Client: The target is the probable Fe(2+)-trafficking protein of Francisella tularensis subsp. holarctica.

Target sequence: MTKVFCKKYHQELDAIPFQPLPGELGKKIHNEISNKAWQAWLAHQTILINEYRLNLIEPKAKEFLKEEMYKFLFEGKEEKPEQFSEI

Starting antibody Fv, numbered sequentially along each chain: VH: QVQLVQSGAEVKKPGASVKVSCRASGYDDEWFFYHWVRQAPGQGLEWMGWSFPGSGYTNYTQKFQGRVTLTTDTSINTAYMELSRLRPDDTAVYYCARSELFLGLPLSFDPWGQGTLVTVSS VL: QSVLTQPPSASGSPGQSVTISCTGTSNDVGYFNLFSWYQHHPGKAPKLMIYEGGYRASGVPDRFSGSKSGNTASLTVSGLQAEDEADYYCNSPLGNNSYVFGGGTKLTVL

In silico complex, binder last:
Amino acid sequence: MTKVFCKKYHQELDAIPFQPLPGELGKKIHNEISNKAWQAWLAHQTILINEYRLNLIEPKAKEFLKEEMYKFLFEGKEEKPEQFSEI
Amino acid sequence: QVQLVQSGAEVKKPGASVKVSCRASGYDDEWFFYHWVRQAPGQGLEWMGWSFPGSGYTNYTQKFQGRVTLTTDTSINTAYMELSRLRPDDTAVYYCARSELFLGLPLSFDPWGQGTLVTVSS
Amino acid sequence: QSVLTQPPSASGSPGQSVTISCTGTSNDVGYFNLFSWYQHHPGKAPKLMIYEGGYRASGVPDRFSGSKSGNTASLTVSGLQAEDEADYYCNSPLGNNSYVFGGGTKLTVL
């Protein structure tokens, strides 16, 4: 199994077996996201669909999920000094 | 509107192979899996596997490992299912179907091909 | 054994309602809100009736409805008509990029 340095988990982990989406975003995910992180996204996506009762034929629901995927995979915990939080 | 047109019925002897084709009209750039589903007489629908056009990636149920080969020819928008070492209990109608993969979310099967009867008899 | 369990048969008289269940029997059924239902008349291709856990496919009469609760999906056919006599299959994607059909339910209109 090919390894990638996973941007979500900050370690080398098994790659996604094949490019998961078309285009440049799909290439980025394939190169930068582990299969473990991708499976976590798939589980999280199911939660979002249930929580927001998304109708997947609607363009707005698809746009929402695309935005949430990007945040989930690439936008991690904000790096703030603890002494500056919440003041 | 996408349509899936399958090759015609086949009659085979045990031990032979069969290759069923599934030609798509109106192919687009979306990521789709081409699925193969069969129904033997008196039985339910049985998912066999999928192929991913242009990538060489496939997935099969363990039941068909070593006997099924799923391929695509993107130049003619055609998927193929080849089943080897045929047995009489491989007699079935074989369907191709398509599913969209939206952000890794596997969607339902639509459309379906018309089905291809494969009869295996001695 | 099937990961999705359906009753092998169901029946009702014209005008009645019938509900067909589909229950996941394994923790490996990954996308419970994505259950779909297919109607299959012998000699024809399966027809998508209900997709993504409850939405009717184009051209499907509103007397067909789908719902789910936990790992059980239900197909309800109200106002039963003779042409509804068919086999009905539930389907679910699994977490490993594969799919499973239930064993099917033969609906008889009496």

Consultant: All structures and outcomes here are computed predictions, and none has been tested in the laboratory.

Client: What does heavy-chain G104E do?

Consultant: Predicted affinity falls, so the starting design remains the template. Gly104, in CDR-H3, only grazes the target's Leu21, Trp38 and Leu42, and with glutamate there is no reliable model of the complex. A larger, charged residue probably fits poorly beside those hydrophobic side chains.

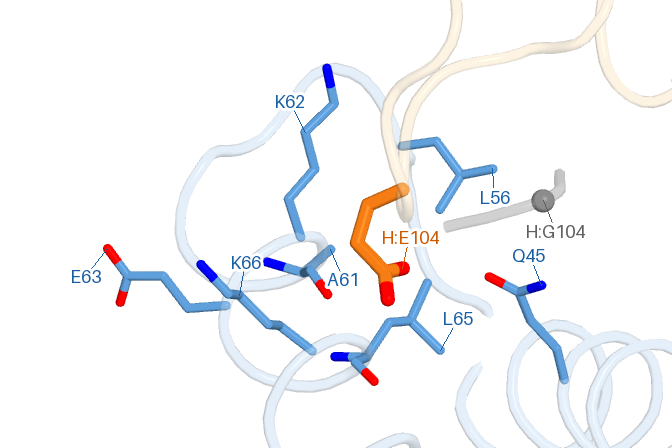
Heavy-chain G104E laid onto the template's pose, with the old side chain gray, the new one orange and target residues, including Gln45, Leu56, Lys62 and Leu65, blue. Each close-up shows one of several predicted models, with close polar atoms joined by dashes; the description keeps to bonds found in a majority of the models.

Client: And heavy-chain Y57L?

Consultant: It is expected to be a weaker binder. Tyr57, in CDR-H2, rests against the target's Pro17 and Phe18, while the leucine design has no dependable pose. Proline and phenylalanine rings pair well with a flat aromatic face, which leucine presumably cannot replace.

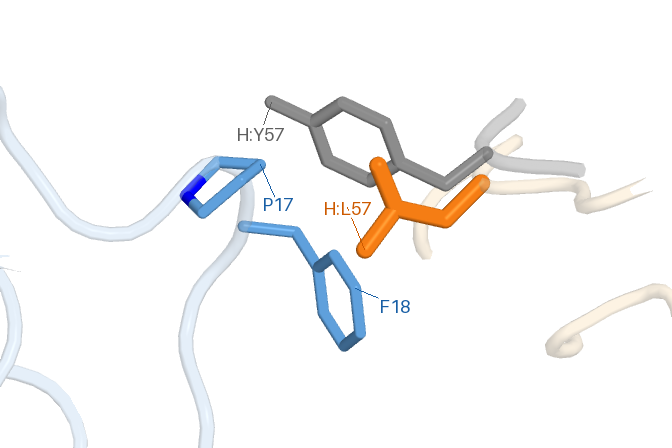
Heavy-chain Y57L laid onto the template's pose, beside target Pro17 and Phe18.

Client: How does heavy-chain F102Y fare?

Consultant: The predicted effect is negative. Phe102, in CDR-H3, lies against Lys62 and Leu65 on a target helix. Tyrosine adds only a hydroxyl, yet its binding mode is uncertain. That polar group may be crowded or lack a partner.

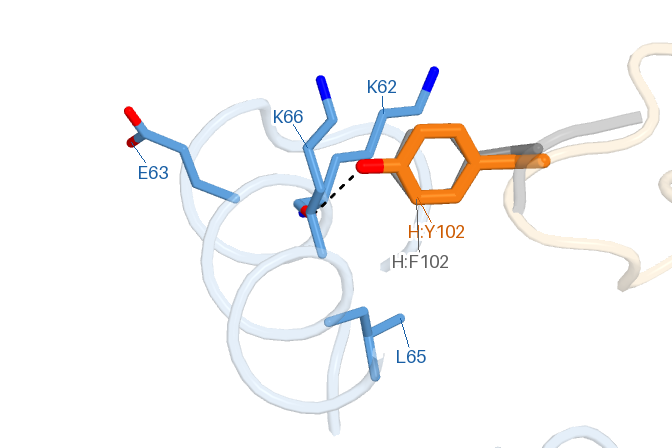
Heavy-chain F102Y with target Lys62, Glu63, Leu65 and Lys66.

Client: What about heavy-chain L103T?

Consultant: Predicted affinity is lower. Leu103, in CDR-H3, nestles among the target's Leu21, Leu65, Lys66 and Met69, and its backbone hydrogen-bonds to target Trp41. Threonine yields no trustworthy pose, probably because a short, polar side chain leaves this largely hydrophobic pocket underfilled.

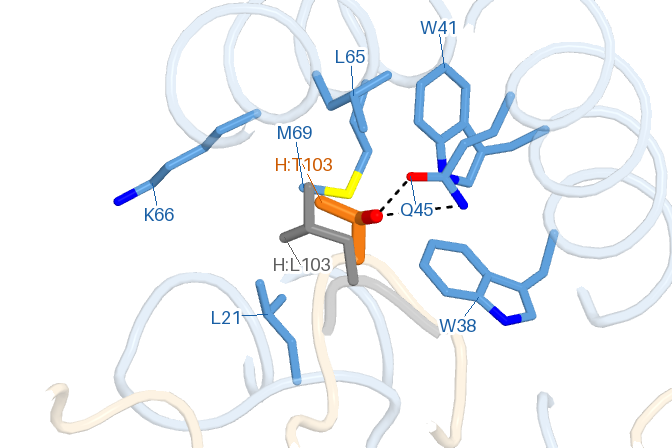
Heavy-chain L103T with target residues including Leu21, Trp41, Leu65 and Met69.

Client: And heavy-chain L103V?

Consultant: Predicted affinity falls here too, again without a convincing complex. Valine is nonpolar, so threonine's hydroxyl is unlikely to be the whole problem. Both are shorter than leucine and branch next to the backbone, suggesting that the pocket needs leucine's reach and shape.

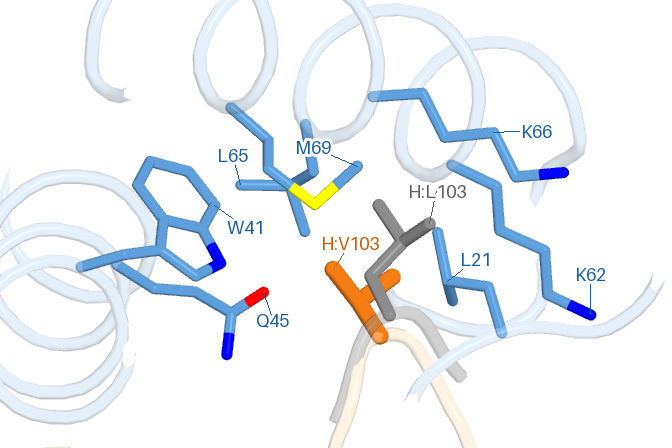
Heavy-chain L103V with target residues including Leu21, Leu65, Lys66 and Met69.

Client: What happens with light-chain G54R?

Consultant: Predicted affinity rises sharply, and this design becomes the template. Gly54, in CDR-L2, has no lasting contact with the target. Arginine sits near the target's Arg53, a pairing of like charges that would not itself explain a gain. However, light-chain Glu52 acquires a hydrogen bond to the backbone of target Leu56. Replacing a flexible glycine may help settle the loop against the target.

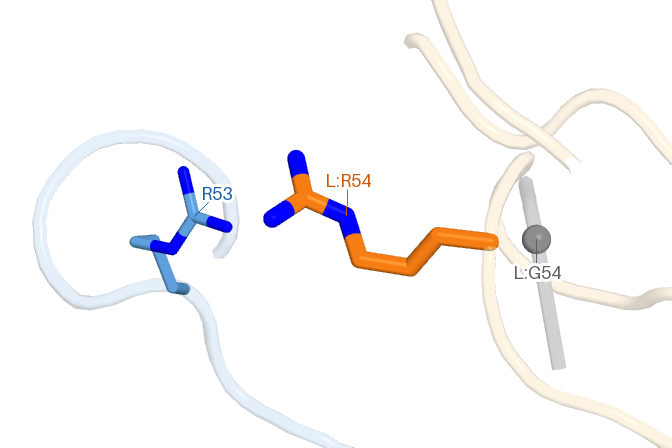
Light-chain G54R beside target Arg53.

Client: What does heavy-chain W31G do?

Consultant: The design is expected to bind more weakly than the new template. Trp31, in CDR-H1, covers Gln19, Leu21 and Pro22 of a target loop, and glycine keeps no persistent contact. Losing that broad ring surface is the likely cost.

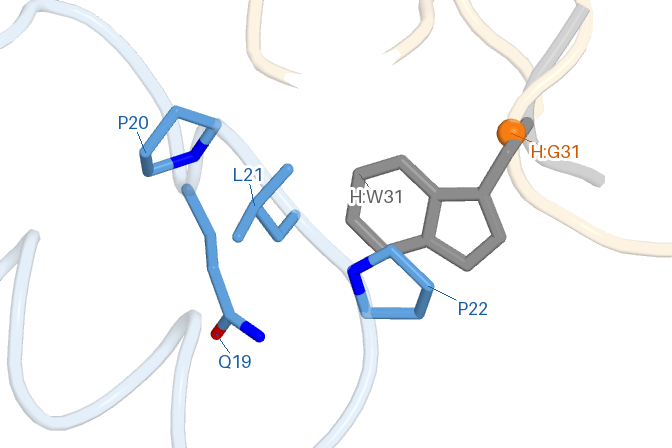
Heavy-chain W31G with target Gln19, Pro20, Leu21 and Pro22.

Client: How about heavy-chain L101D?

Consultant: Predicted affinity is much lower. Leu101, in CDR-H3, only brushes the target's Phe18 and Pro20, and aspartate similarly brushes Pro20 and Leu21. Heavy-chain Tyr57 also loses a hydrogen bond that, in the template, reaches the backbone of target Pro17. A charge beside this nonpolar loop may be costly to bury and may disturb its neighbors.

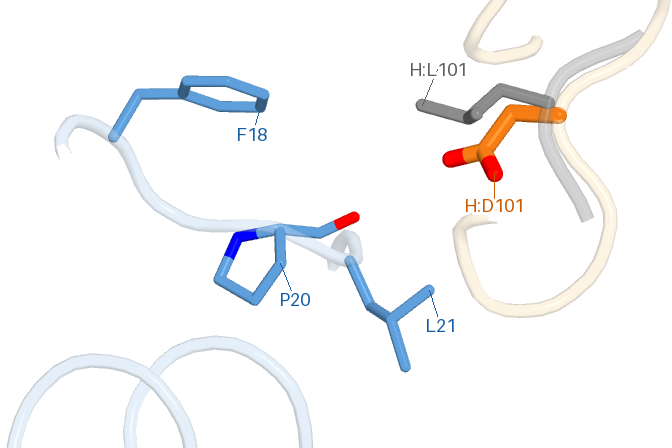
Heavy-chain L101D with target Phe18, Pro20 and Leu21.

Client: And light-chain E52W?

Consultant: The predicted effect is strongly negative. Glu52, in CDR-L2, both leans on the target's Leu56 and hydrogen-bonds to its backbone. With tryptophan, the antibody cannot be placed reliably. The bulky ring cannot accept a hydrogen bond as the carboxylate does, and it may also crowd the site.

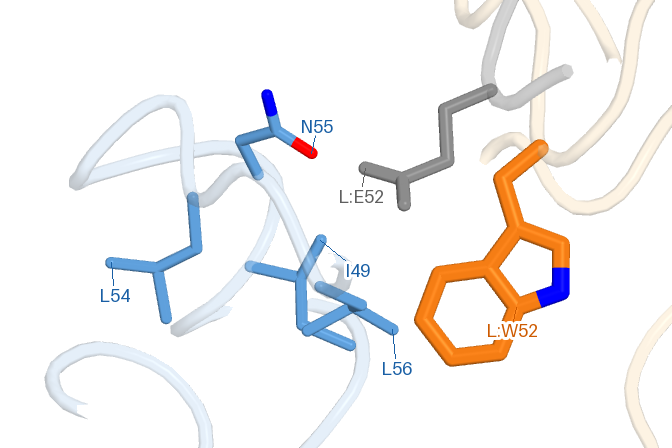
Light-chain E52W with target Ile49, Leu54, Asn55 and Leu56.

Client: What comes of heavy-chain F102P?

Consultant: It is expected to be a far weaker binder, with no credible pose. Proline removes the aromatic ring that meets the target's Lys62 and Leu65, and its constrained backbone could distort CDR-H3. Together with the tyrosine result, this suggests a specific preference for phenylalanine.

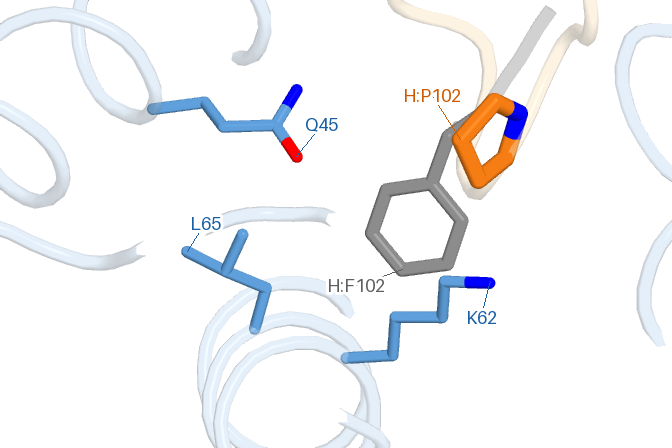
Heavy-chain F102P with target Gln45, Lys62 and Leu65.

Client: How does light-chain F32D compare?

Consultant: Predicted affinity falls. Phe32, in CDR-L1, makes only glancing contact with the target's Thr46 and Asn50, whereas aspartate sits more firmly against Thr46. Those contacts do not explain the decline, though the ring might help support the antibody's own loops.

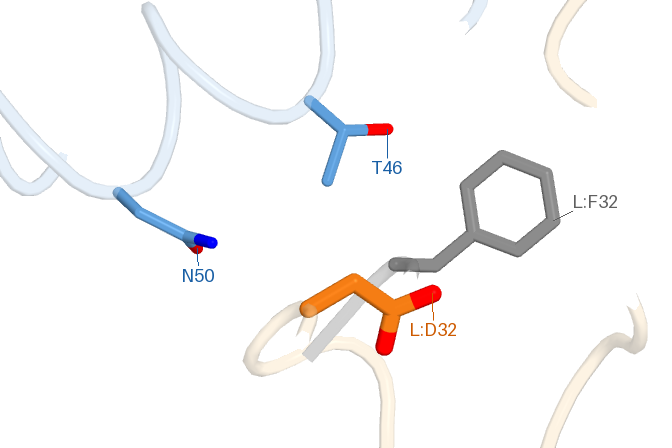
Light-chain F32D with target Thr46 and Asn50.

Client: What about light-chain Y51T?

Consultant: Predicted affinity is higher, and this design, which keeps G54R, becomes the template. Tyr51, a framework residue next to CDR-L2, hydrogen-bonds to the target's Asn55 and presses against Asn55 and Ile57. Threonine retains only the Ile57 contact, so the contacts alone do not account for the gain. A smaller residue may let the neighboring loop sit more comfortably.

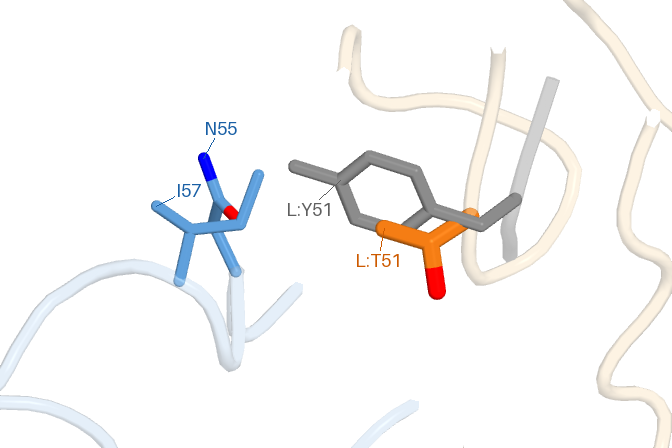
Light-chain Y51T with target Asn55 and Ile57.

Client: And heavy-chain L101F?

Consultant: The predicted effect is negative. In this template Leu101 just reaches the target's Phe18, while phenylalanine holds no consistent contact at all. Since a charged residue and a larger hydrophobic one both do worse, leucine may matter mainly for how it fits within the antibody and shapes CDR-H3.

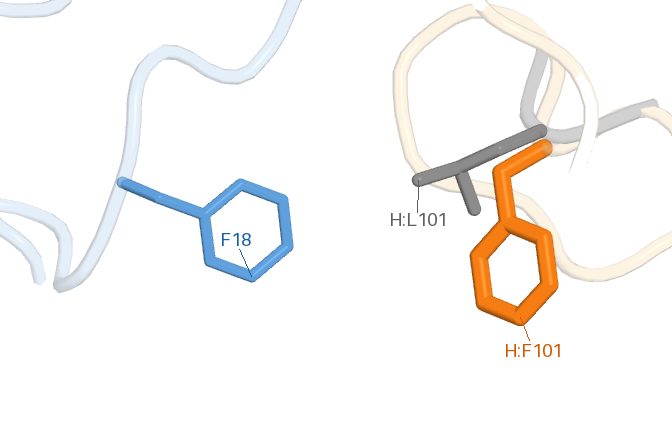
Heavy-chain L101F near target Phe18.

Client: What does heavy-chain W31Y do?

Consultant: Predicted affinity is essentially unchanged, so the template keeps tryptophan. Trp31 now spans the target's Gln19 through Pro22 and hydrogen-bonds to the backbones of Gln19 and Pro20. Tyrosine gives up those bonds and the Gln19 contact but still covers Pro20, Leu21 and Pro22. Set beside the glycine result, this implies that aromatic coverage matters more than the hydrogen bonds.

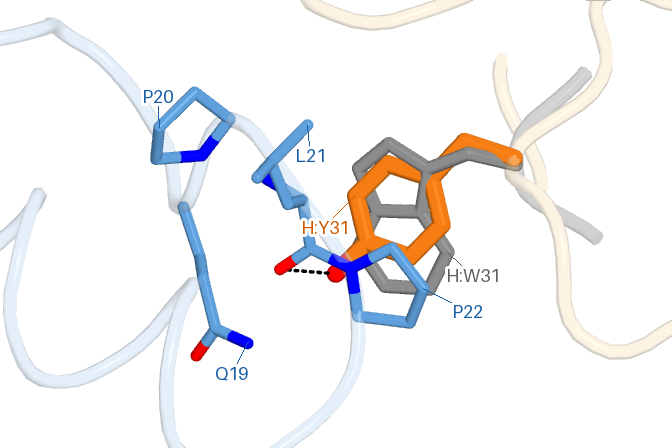
Heavy-chain W31Y with target Gln19, Pro20, Leu21 and Pro22.

Client: How does light-chain T51R fare?

Consultant: It is expected to be a weaker binder. Thr51 sits against the target's Ile57, but arginine merely skims Leu56 and Ile57. Light-chain Glu52 loses both its hydrogen bond and its packing with target Leu56, and heavy-chain Phe102 loses contact with target Lys66. Heavy-chain Leu107 gains contact with target Leu56, apparently too little to compensate. As with tyrosine, a large side chain seems to suit this position less well than threonine.

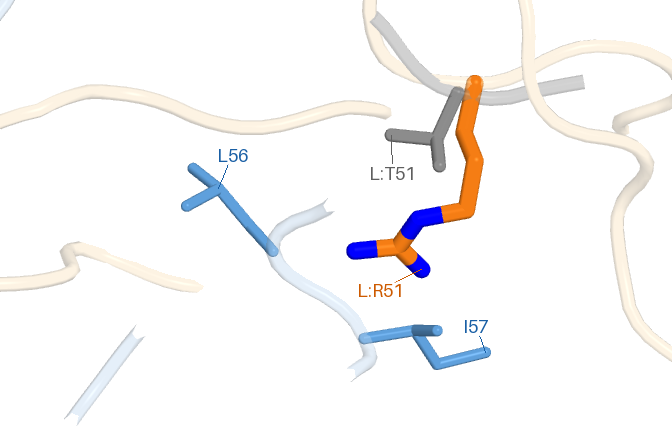
Light-chain T51R with target Leu56 and Ile57.

Client: And heavy-chain F52Y?

Consultant: Predicted affinity is lower. Phe52, in CDR-H2, packs against the target's Phe18, and tyrosine does the same, so the contacts offer no clear reason. The added hydroxyl may be shielded from water without gaining a hydrogen bond.

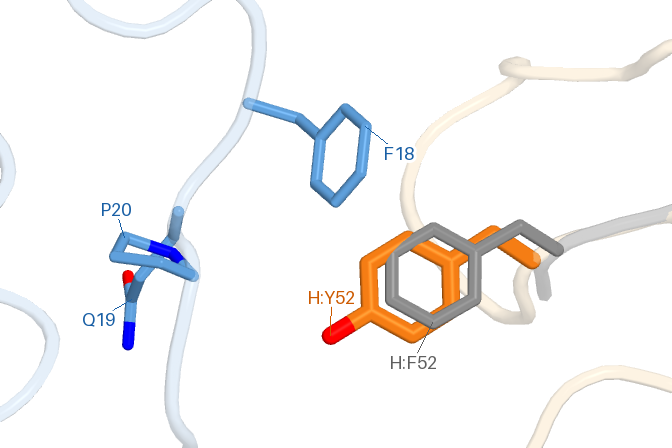
Heavy-chain F52Y with target Phe18, Gln19 and Pro20.

Client: Which design is best overall?

Consultant: The one carrying light-chain Y51T+G54R. Its predicted affinity is far higher than the starting design's, though the modelled interface is only moderately certain.

Its sequence is: VH: QVQLVQSGAEVKKPGASVKVSCRASGYDDEWFFYHWVRQAPGQGLEWMGWSFPGSGYTNYTQKFQGRVTLTTDTSINTAYMELSRLRPDDTAVYYCARSELFLGLPLSFDPWGQGTLVTVSS VL: QSVLTQPPSASGSPGQSVTISCTGTSNDVGYFNLFSWYQHHPGKAPKLMITEGRYRASGVPDRFSGSKSGNTASLTVSGLQAEDEADYYCNSPLGNNSYVFGGGTKLTVL

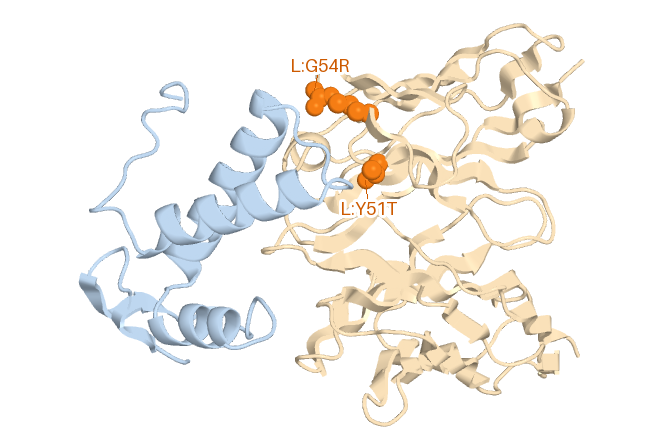
The whole final complex, with the target pale blue, the binder pale orange and the side chains that differ from the start shown as orange spheres.

Client: What does this target want from a binder?

Consultant: The predictions favor a largely hydrophobic heavy-chain core. Leu103 fills the pocket among the target's Leu21, Leu65, Lys66 and Met69, with backbone hydrogen bonds to Trp41 and Gln45, while Phe102 lies along the target's Lys62, Leu65 and Lys66. Leu101 and Gly104 are best kept despite their sparse contacts. The target loop from Pro17 to Pro22 favors aromatic rings on the heavy chain: Tyr57, Phe52, and tryptophan or tyrosine at position 31.

On the light chain, which faces the target's Arg53 to Ile57, the predictions favor a compact threonine at 51, glutamate at 52 for its bond to the target's backbone, and arginine over glycine at 54. Nearby, light-chain position 32 prefers phenylalanine to aspartate. Heavy-chain Glu100's salt bridge to target Lys62 also features in the model, as do contacts from heavy-chain Leu105 and light-chain Tyr55 and Lys68, but no substitution tests their importance.

On the heavy chain, the predictions argue against acidic residues at 101 or 104, a ring at 101, shorter side chains at 103, proline at 102 and added hydroxyls at 52 or 102. On the light chain, they argue against bulk at 51 or 52.